Engineer: Which surface does the binder cover on this target, an anti-sigma factor antagonist from Pseudonocardiaceae?

Analyst: A mostly helical face, where exposed isoleucines lie among small polar residues and basic side chains. Every structure and outcome here is a computed view of that interface, and none is a laboratory measurement.

Engineer: The target sequence is: MTEHTTGRVTTTELDDGLLLVHVSGSLDAASHRPVAAELNALFERRPPSMVLDLREVDFMGSAGIALLINAKHRAGRLGTPFAVVADSRSVLRPLQISQVDGALPVHPTVDAAVAAVRLVST

The starting design, a 72-residue minibinder, is: SSEILEELREALEELEDVLEALDELEESAGPDDADYRAEIRRIKRRIRKLIRRVEYLIRIFEEMEDEEEAAQ

The predicted pose of the binder on its target:
């Protein structure tokens, strides 16, 4: 039996209501839609800020890159401070090759991303 | 070397896949999202520029390999 790895989303709410969104698994053409749907639902809750944690993503294809661009746009539309955490080759390499990393608020650690979104909120 | 060419060809394929994904993203954006569609097009323009640079590098490394083989 062959099953595709899909992306998975879990959340942690911090003291100030900041929503830390943990994504794991793969972000490709087949697996990105459920992740996108969950992320959109989380934005509709209007958290004061959001950090998307991609440290447990083990593959990111072009659909994942498009998902991140859309997430940044949606955050901007809603006025939600937003940052992304990535420290793995699986996520950083495709972003660096495409030079999309310069268009996204990517940080190497959760602490850095949290500090960045909190600074904008004050 | 042939390892460098392999990496360049993989990067080119990834860049072309990103363009395709951005085409779909632009199409899915509603007609009322004109600024967002323009932002997507700006990103695509930068990626097309990168593709041309990678294609140029591929030609250079292919010529170097051809010259080495002819010299044997």
């Amino acid at each position: 039996m062959t099953e595709h790895t899909t992306g998975r989303v879990t959340t942690t709410e911090l003291d100030d209501g900041l929503l830390l969104v943990h994504v794991s698994g793969s972000l490709d053409a087949a697996s990105h839609r459920p992740v996108a749907a969950e992320l959109n639902a989380l934005f509709e809750r209007r958290p004061p800020s959001m950090v998307l944690d991609l440290r447990e993503v083990d593959f990111m294809g072009s659909a994942g890159i498009a998902l991140l661009i859309n997430a940044k746009h949606r955050a901007g539309r809603l006025g939600t401070p937003f940052a992304v955490v990535a420290d793995s080759r699986s996520v950083l390499r495709p972003l660096q090759i495409s030079q999309v990393d310069g268009a996204l608020p990517v940080h190497p650690t959760v602490d850095a991303a949290v500090a960045a979104v909190r600074l904008v909120s004050t | 070397s042939s390892e460098i060419l392999e990496e360049l060809r993989e990067a080119l394929e990834e860049l072309e896949d990103v363009l395709e994904a951005l085409d779909e993203l632009e199409e899915s954006a509603g007609p009322d999202d004109a600024d967002y569609r323009a932002e997507i097009r700006r990103i695509k323009r930068r990626i097309r520029k990168l593709i041309r640079r990678v294609e140029y590098l591929i030609r250079i490394f292919e010529e170097m390999e051809d010259e080495e083989e002819a010299a044997q």

What does A21→K do in the first round?

Analyst: A21, in the binder's first helix, rests against the target's S62. Predicted affinity falls sharply. Lysine touches S62 and A63, but the binder loses D17's backbone hydrogen bond to S62 and L50's contact with target S98. The long side chain probably crowds a close approach, so the starting design remains the baseline.

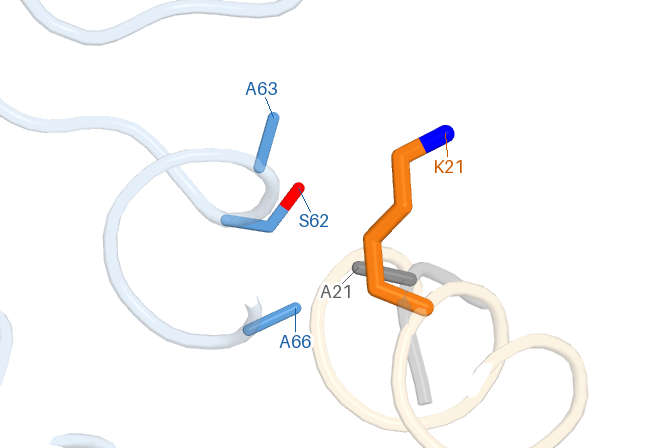
A21→K near target S62, A63 and A66, with the old side chain gray, the new one orange and target residues blue. Dashes in these pictures mark polar contacts in a single prediction; a bond that most other predictions lack is treated as absent in the text.

Engineer: What about L15→I, L25→F and D33→N together?

Analyst: In the first helix, L15 lies against target I97 and S98, and L25 against A66, I69 and N70. The loop residue D33 forms a salt bridge with target R77. The combination is predicted to be strongly deleterious, and no reliable binding arrangement emerges. Reshaping both leucines and removing a charge could each contribute.

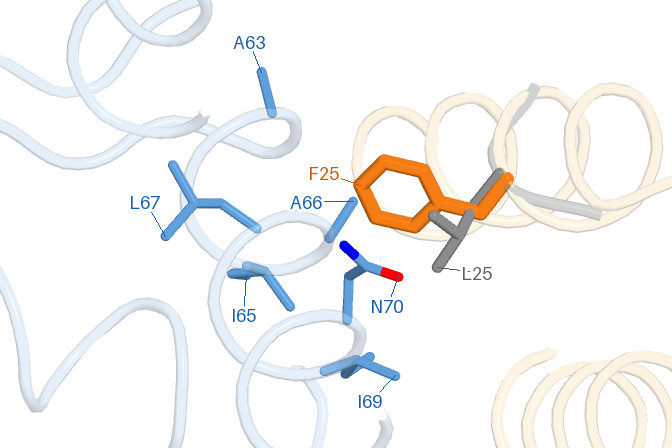
L25→F overlaid on the earlier pose, beside target A63, I65, A66, L67, I69 and N70.

Engineer: And Y36→F?

Analyst: Y36, in the second helix, hydrogen-bonds to target N70 and leans on H73. This substitution is predicted to be beneficial and enters the baseline. Phenylalanine gives up the hydrogen bond, keeps H73 and gains contact with I69. Without its hydroxyl, the ring may settle more comfortably against that hydrophobic side chain.

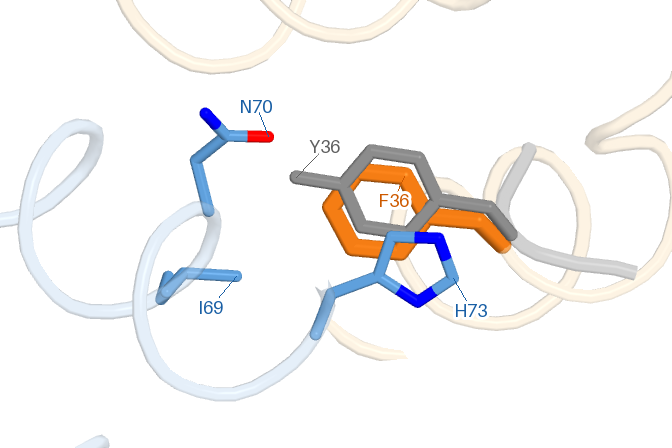
Y36→F with target I69, N70 and H73.

Engineer: Next come E10→F and D17→Y.

Analyst: Both sit in the first helix, where E10 grazes target R93 and D17 has its backbone hydrogen bond to S62. The pair is expected to hurt badly and is dropped. F10 finds no consistent partner, while Y17 keeps the bond. Trading acids for exposed rings may be unfavorable near a basic target residue, but the contacts leave the size of the loss unexplained.

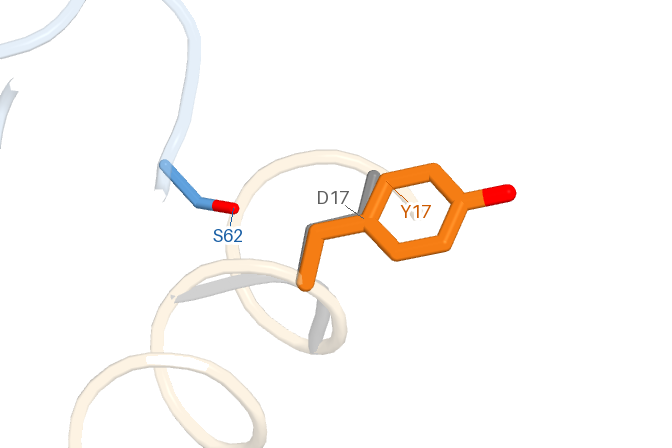
D17→Y beside target S62.

Engineer: How does E3→R fare?

Analyst: E3 is near the start of the first helix, with no lasting target contact. The change is predicted to be neutral and is not kept. Arginine stays clear of the target too, which is probably why reversing the charge matters so little.

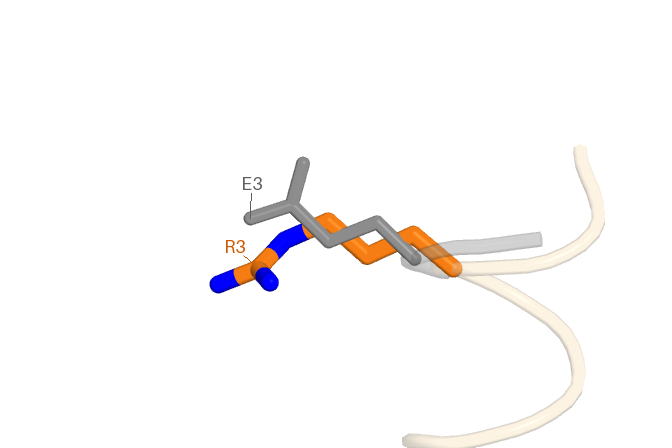
E3→R, with no target residue close enough to draw.

Engineer: What happens with L22→M and E39→R?

Analyst: L22, in the first helix, just reaches target I69, and E39, in the second, brushes K72. Predicted affinity falls, so neither is retained. M22 contacts A66 and I69, and binder V18 picks up S98, but binder I43 loses its hold on I69. R39 also puts a positive charge beside K72. Repulsion or disturbed packing could outweigh the added contacts.

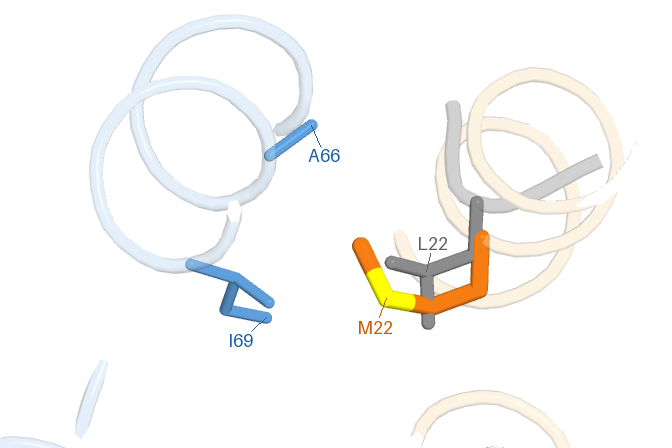
L22→M next to target A66 and I69.

Engineer: Suppose the round combines L22→S, F36→L and E39→I.

Analyst: L22 and E39 have those light contacts with target I69 and K72, while F36 covers I69 and H73. These substitutions are expected to hurt severely, and the binder has no dependable placement. Losing the ring, shrinking a hydrophobic residue and removing an acid near K72 are all plausible causes.

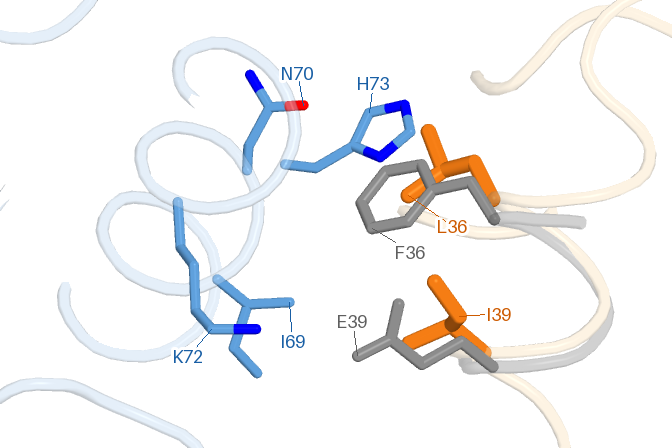
F36→L and E39→I overlaid on the earlier pose, with target I69, N70, K72 and H73.

Engineer: What about D33→R alone?

Analyst: In the baseline, this loop aspartate hydrogen-bonds to target H73 and pairs with R77. Predicted affinity falls steeply. Arginine finds a hydrogen bond to N70 but brings its positive charge close to R77, and binder F36 shifts from I69 to N70. Turning attraction into repulsion is the likely cause, so the aspartate stays.

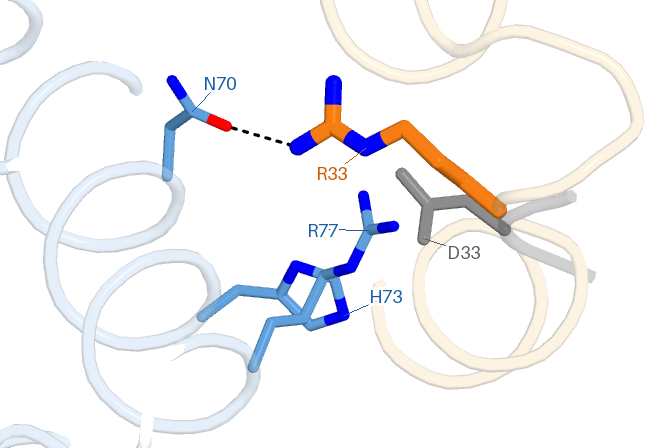
D33→R among target N70, H73 and R77.

Engineer: And I43→P?

Analyst: I43 sits within the second helix and presses against target I69. Proline is predicted to be highly deleterious, leaving no trustworthy pose. It lacks the backbone NH that helical hydrogen bonding needs, so it probably distorts the helix as well as removing the isoleucine's packing.

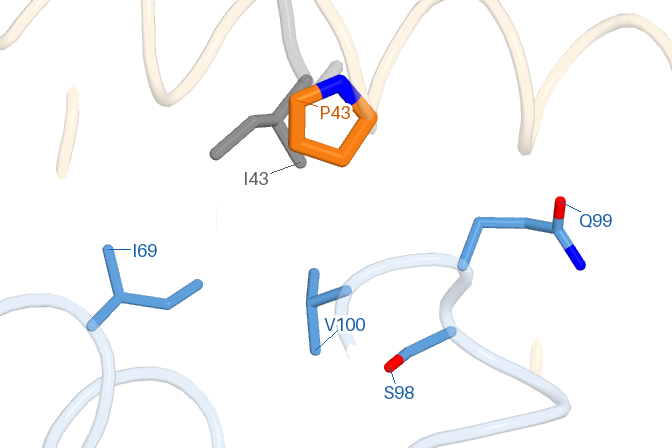
I43→P with target I69, S98, Q99 and V100.

Engineer: What comes of L15→M, V18→I and I43→T?

Analyst: In the baseline, L15 touches target I97 and S98, V18 in the first helix touches S62, and I43 touches I69. Predicted affinity falls a long way, and the set is discarded. M15 keeps only I97, while I18 spreads over S62, I97 and S98. T43 leaves I69 and skims S98 and V100, and binder I47 gains S98 and Q99. The helices seem to settle differently, with new contacts failing to replace the old ones.

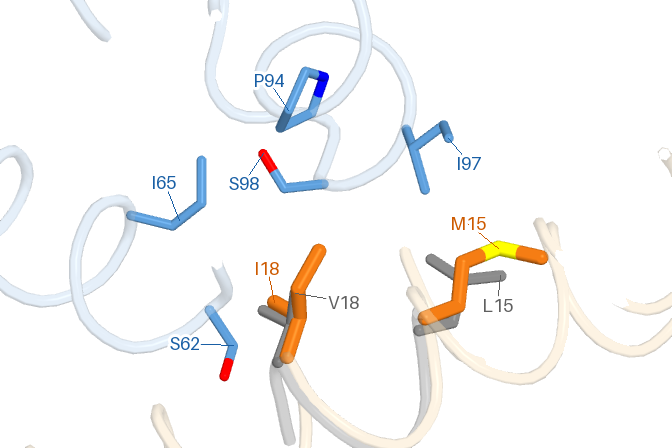
V18→I and L15→M near target S62, I65, P94, I97 and S98.

Engineer: How about L15→T with F36→V?

Analyst: L15 rests on target I97 and S98, and F36 on I69 and H73. A large fall in affinity is predicted, with no convincing docked arrangement. Both replacements are smaller and branch close to the backbone, so they may fall short of the target and also suit a helix less well.

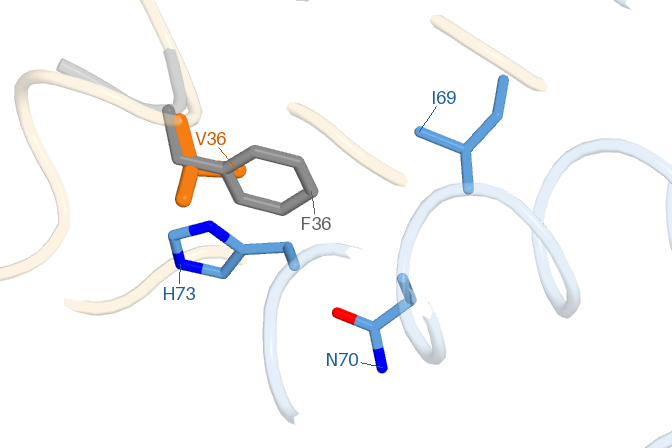
F36→V overlaid on the earlier pose, beside target I69, N70 and H73.

Engineer: The next round has E14→R, D17→E and V18→A.

Analyst: Along the first helix, E14 forms a salt bridge with target R93, while D17 and V18 both meet S62. This set is predicted to be very deleterious, and the binder's position becomes uncertain. Arginine could repel R93 and alanine offers less packing surface, though the effects cannot be separated from D17→E.

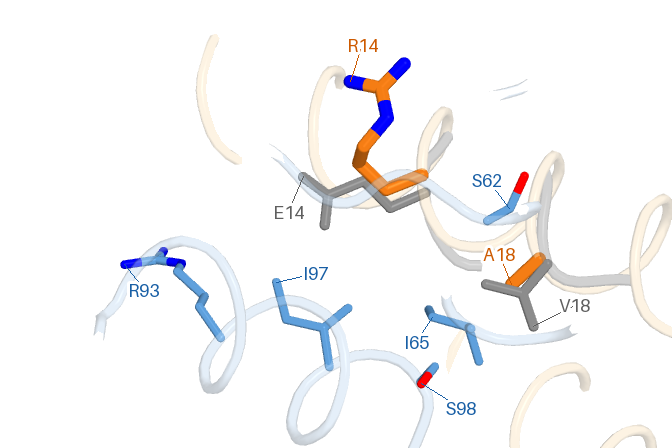
V18→A and E14→R with target S62, I65, R93, I97 and S98.

Engineer: What if E10→A accompanies D33→R?

Analyst: E10 lightly touches target R93, and D33 engages H73 and R77. Together the changes are expected to hurt greatly, and no credible pose is found. D33→R already carries a large predicted penalty alone, so it may account for much of this. The share of E10→A is unclear.

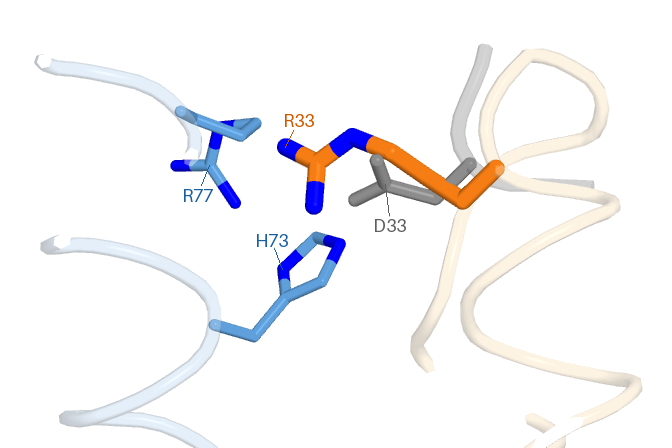
D33→R beside target H73 and R77.

Engineer: And V18→T with K49→G?

Analyst: V18 lies against target S62, while K49, in the second helix, has no regular contact with the target. Predicted affinity rises, and both join the baseline. T18 now packs against I65, and G49 remains out of contact. Threonine is about valine's size but more polar, which may suit a spot between a serine and an isoleucine. Removing a lysine might also help against a basic surface, so neither substitution can take sole credit.

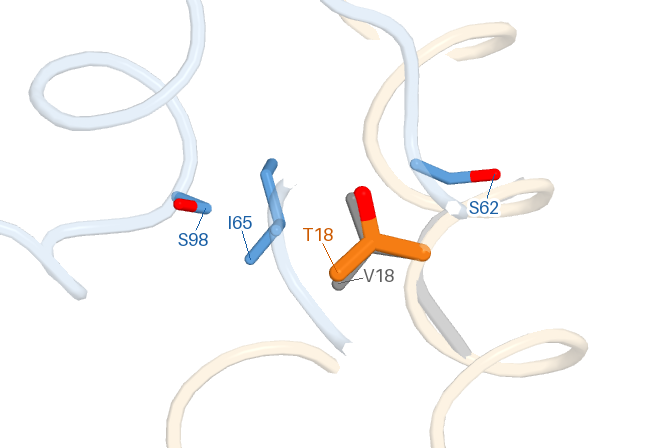
V18→T with target S62, I65 and S98.

Engineer: What do E10→Q and R46→Q do?

Analyst: E10 sits at the edge of target R93, and R46, in the second helix, brushes Q99. Predicted affinity is essentially unchanged, so the baseline stands. Q10 keeps the light contact, while Q46 has no stable one. These charges appear peripheral, although opposing effects could cancel.

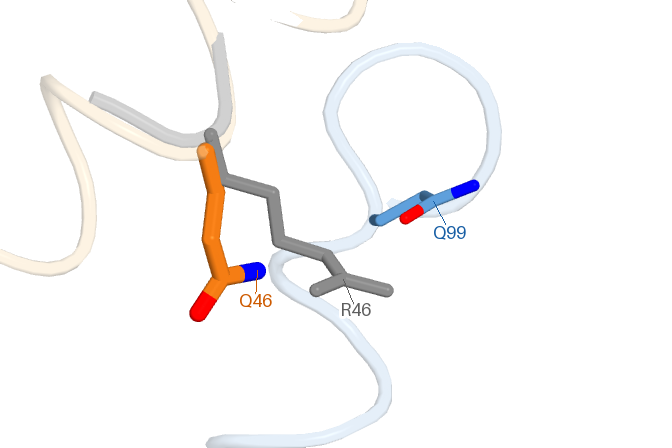
R46→Q near target Q99.

Engineer: What about L15→I and L50→I?

Analyst: L15 contacts target I97 and S98, and L50, in the second helix, contacts S98 and Q99. The pair is expected to hurt and is left behind. I50 keeps both partners, but I15 retains only I97. Isoleucine has leucine's size with an earlier branch, so shape probably matters here as well as hydrophobicity.

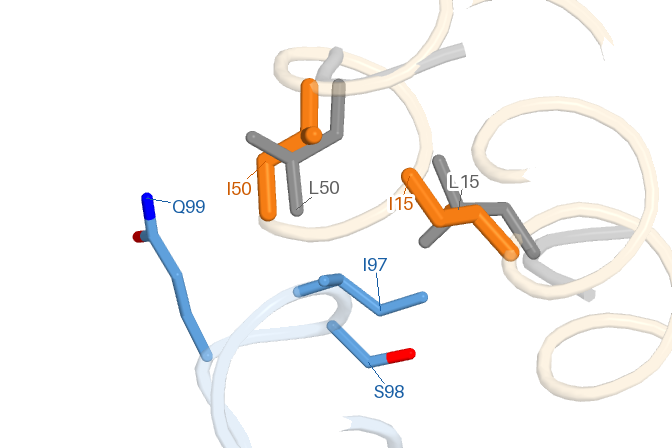
L50→I and L15→I against target I97, S98 and Q99.

Engineer: How do E14→L, D33→E and V54→A turn out?

Analyst: E14 pairs with target R93, D33 engages H73 and R77, and V54, in the second helix, makes no sustained target contact. The combination is predicted to be beneficial and becomes the baseline. L14 trades the salt bridge for packing against G61, S62, P94 and I97. E33 keeps its hydrogen bond and salt bridge and also lies against H73 and R77. Binder D32 gains a salt bridge to R77, L25 loses A66, and A54 stays off the target. Added hydrophobic cover and a longer acidic side chain may both contribute, but neither is tested alone.

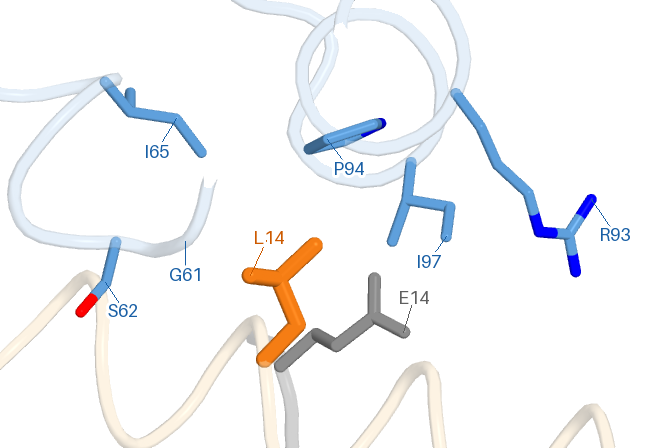
E14→L among target G61, S62, I65, R93, P94 and I97.

Engineer: Which design is best overall?

Analyst: The one carrying E14→L, V18→T, D33→E, Y36→F, K49→G and V54→A. Its predicted affinity is far above that of the starting design, and its interface is modelled with confidence.

Its sequence is: SSEILEELREALELLEDTLEALDELEESAGPDEADFRAEIRRIKRRIRGLIRRAEYLIRIFEEMEDEEEAAQ

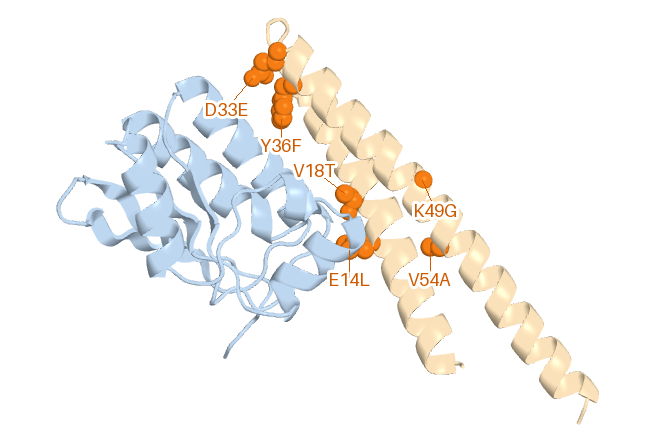
The whole final complex, with the target pale blue, the binder pale orange and side chains that differ from the start as orange spheres.

Engineer: So what does this target want from a binder?

Analyst: The predictions favor hydrophobic cover at two patches. Around target P94, I97, S98 and Q99, that comes from binder A11, L14, L15 and L50. Around target I69, it comes from L25, I43 and F36, whose ring also meets H73 and does better without a hydroxyl. Near target S62 and I65, they favor compact side chains, with alanine at binder position 21 and threonine at 18. Target R77 is best matched by acids in the binder's loop, here D32 and E33.

They disfavor a long lysine at 21, proline at 43 and arginine at 33. Designs with arginine at 14 or 39, facing the target's own positive charges, also fare worse, as do those replacing L15 or shrinking F36, though all of these changes come with other substitutions. Extra contacts alone do not ensure a predicted gain, especially when they displace the packing on target I69.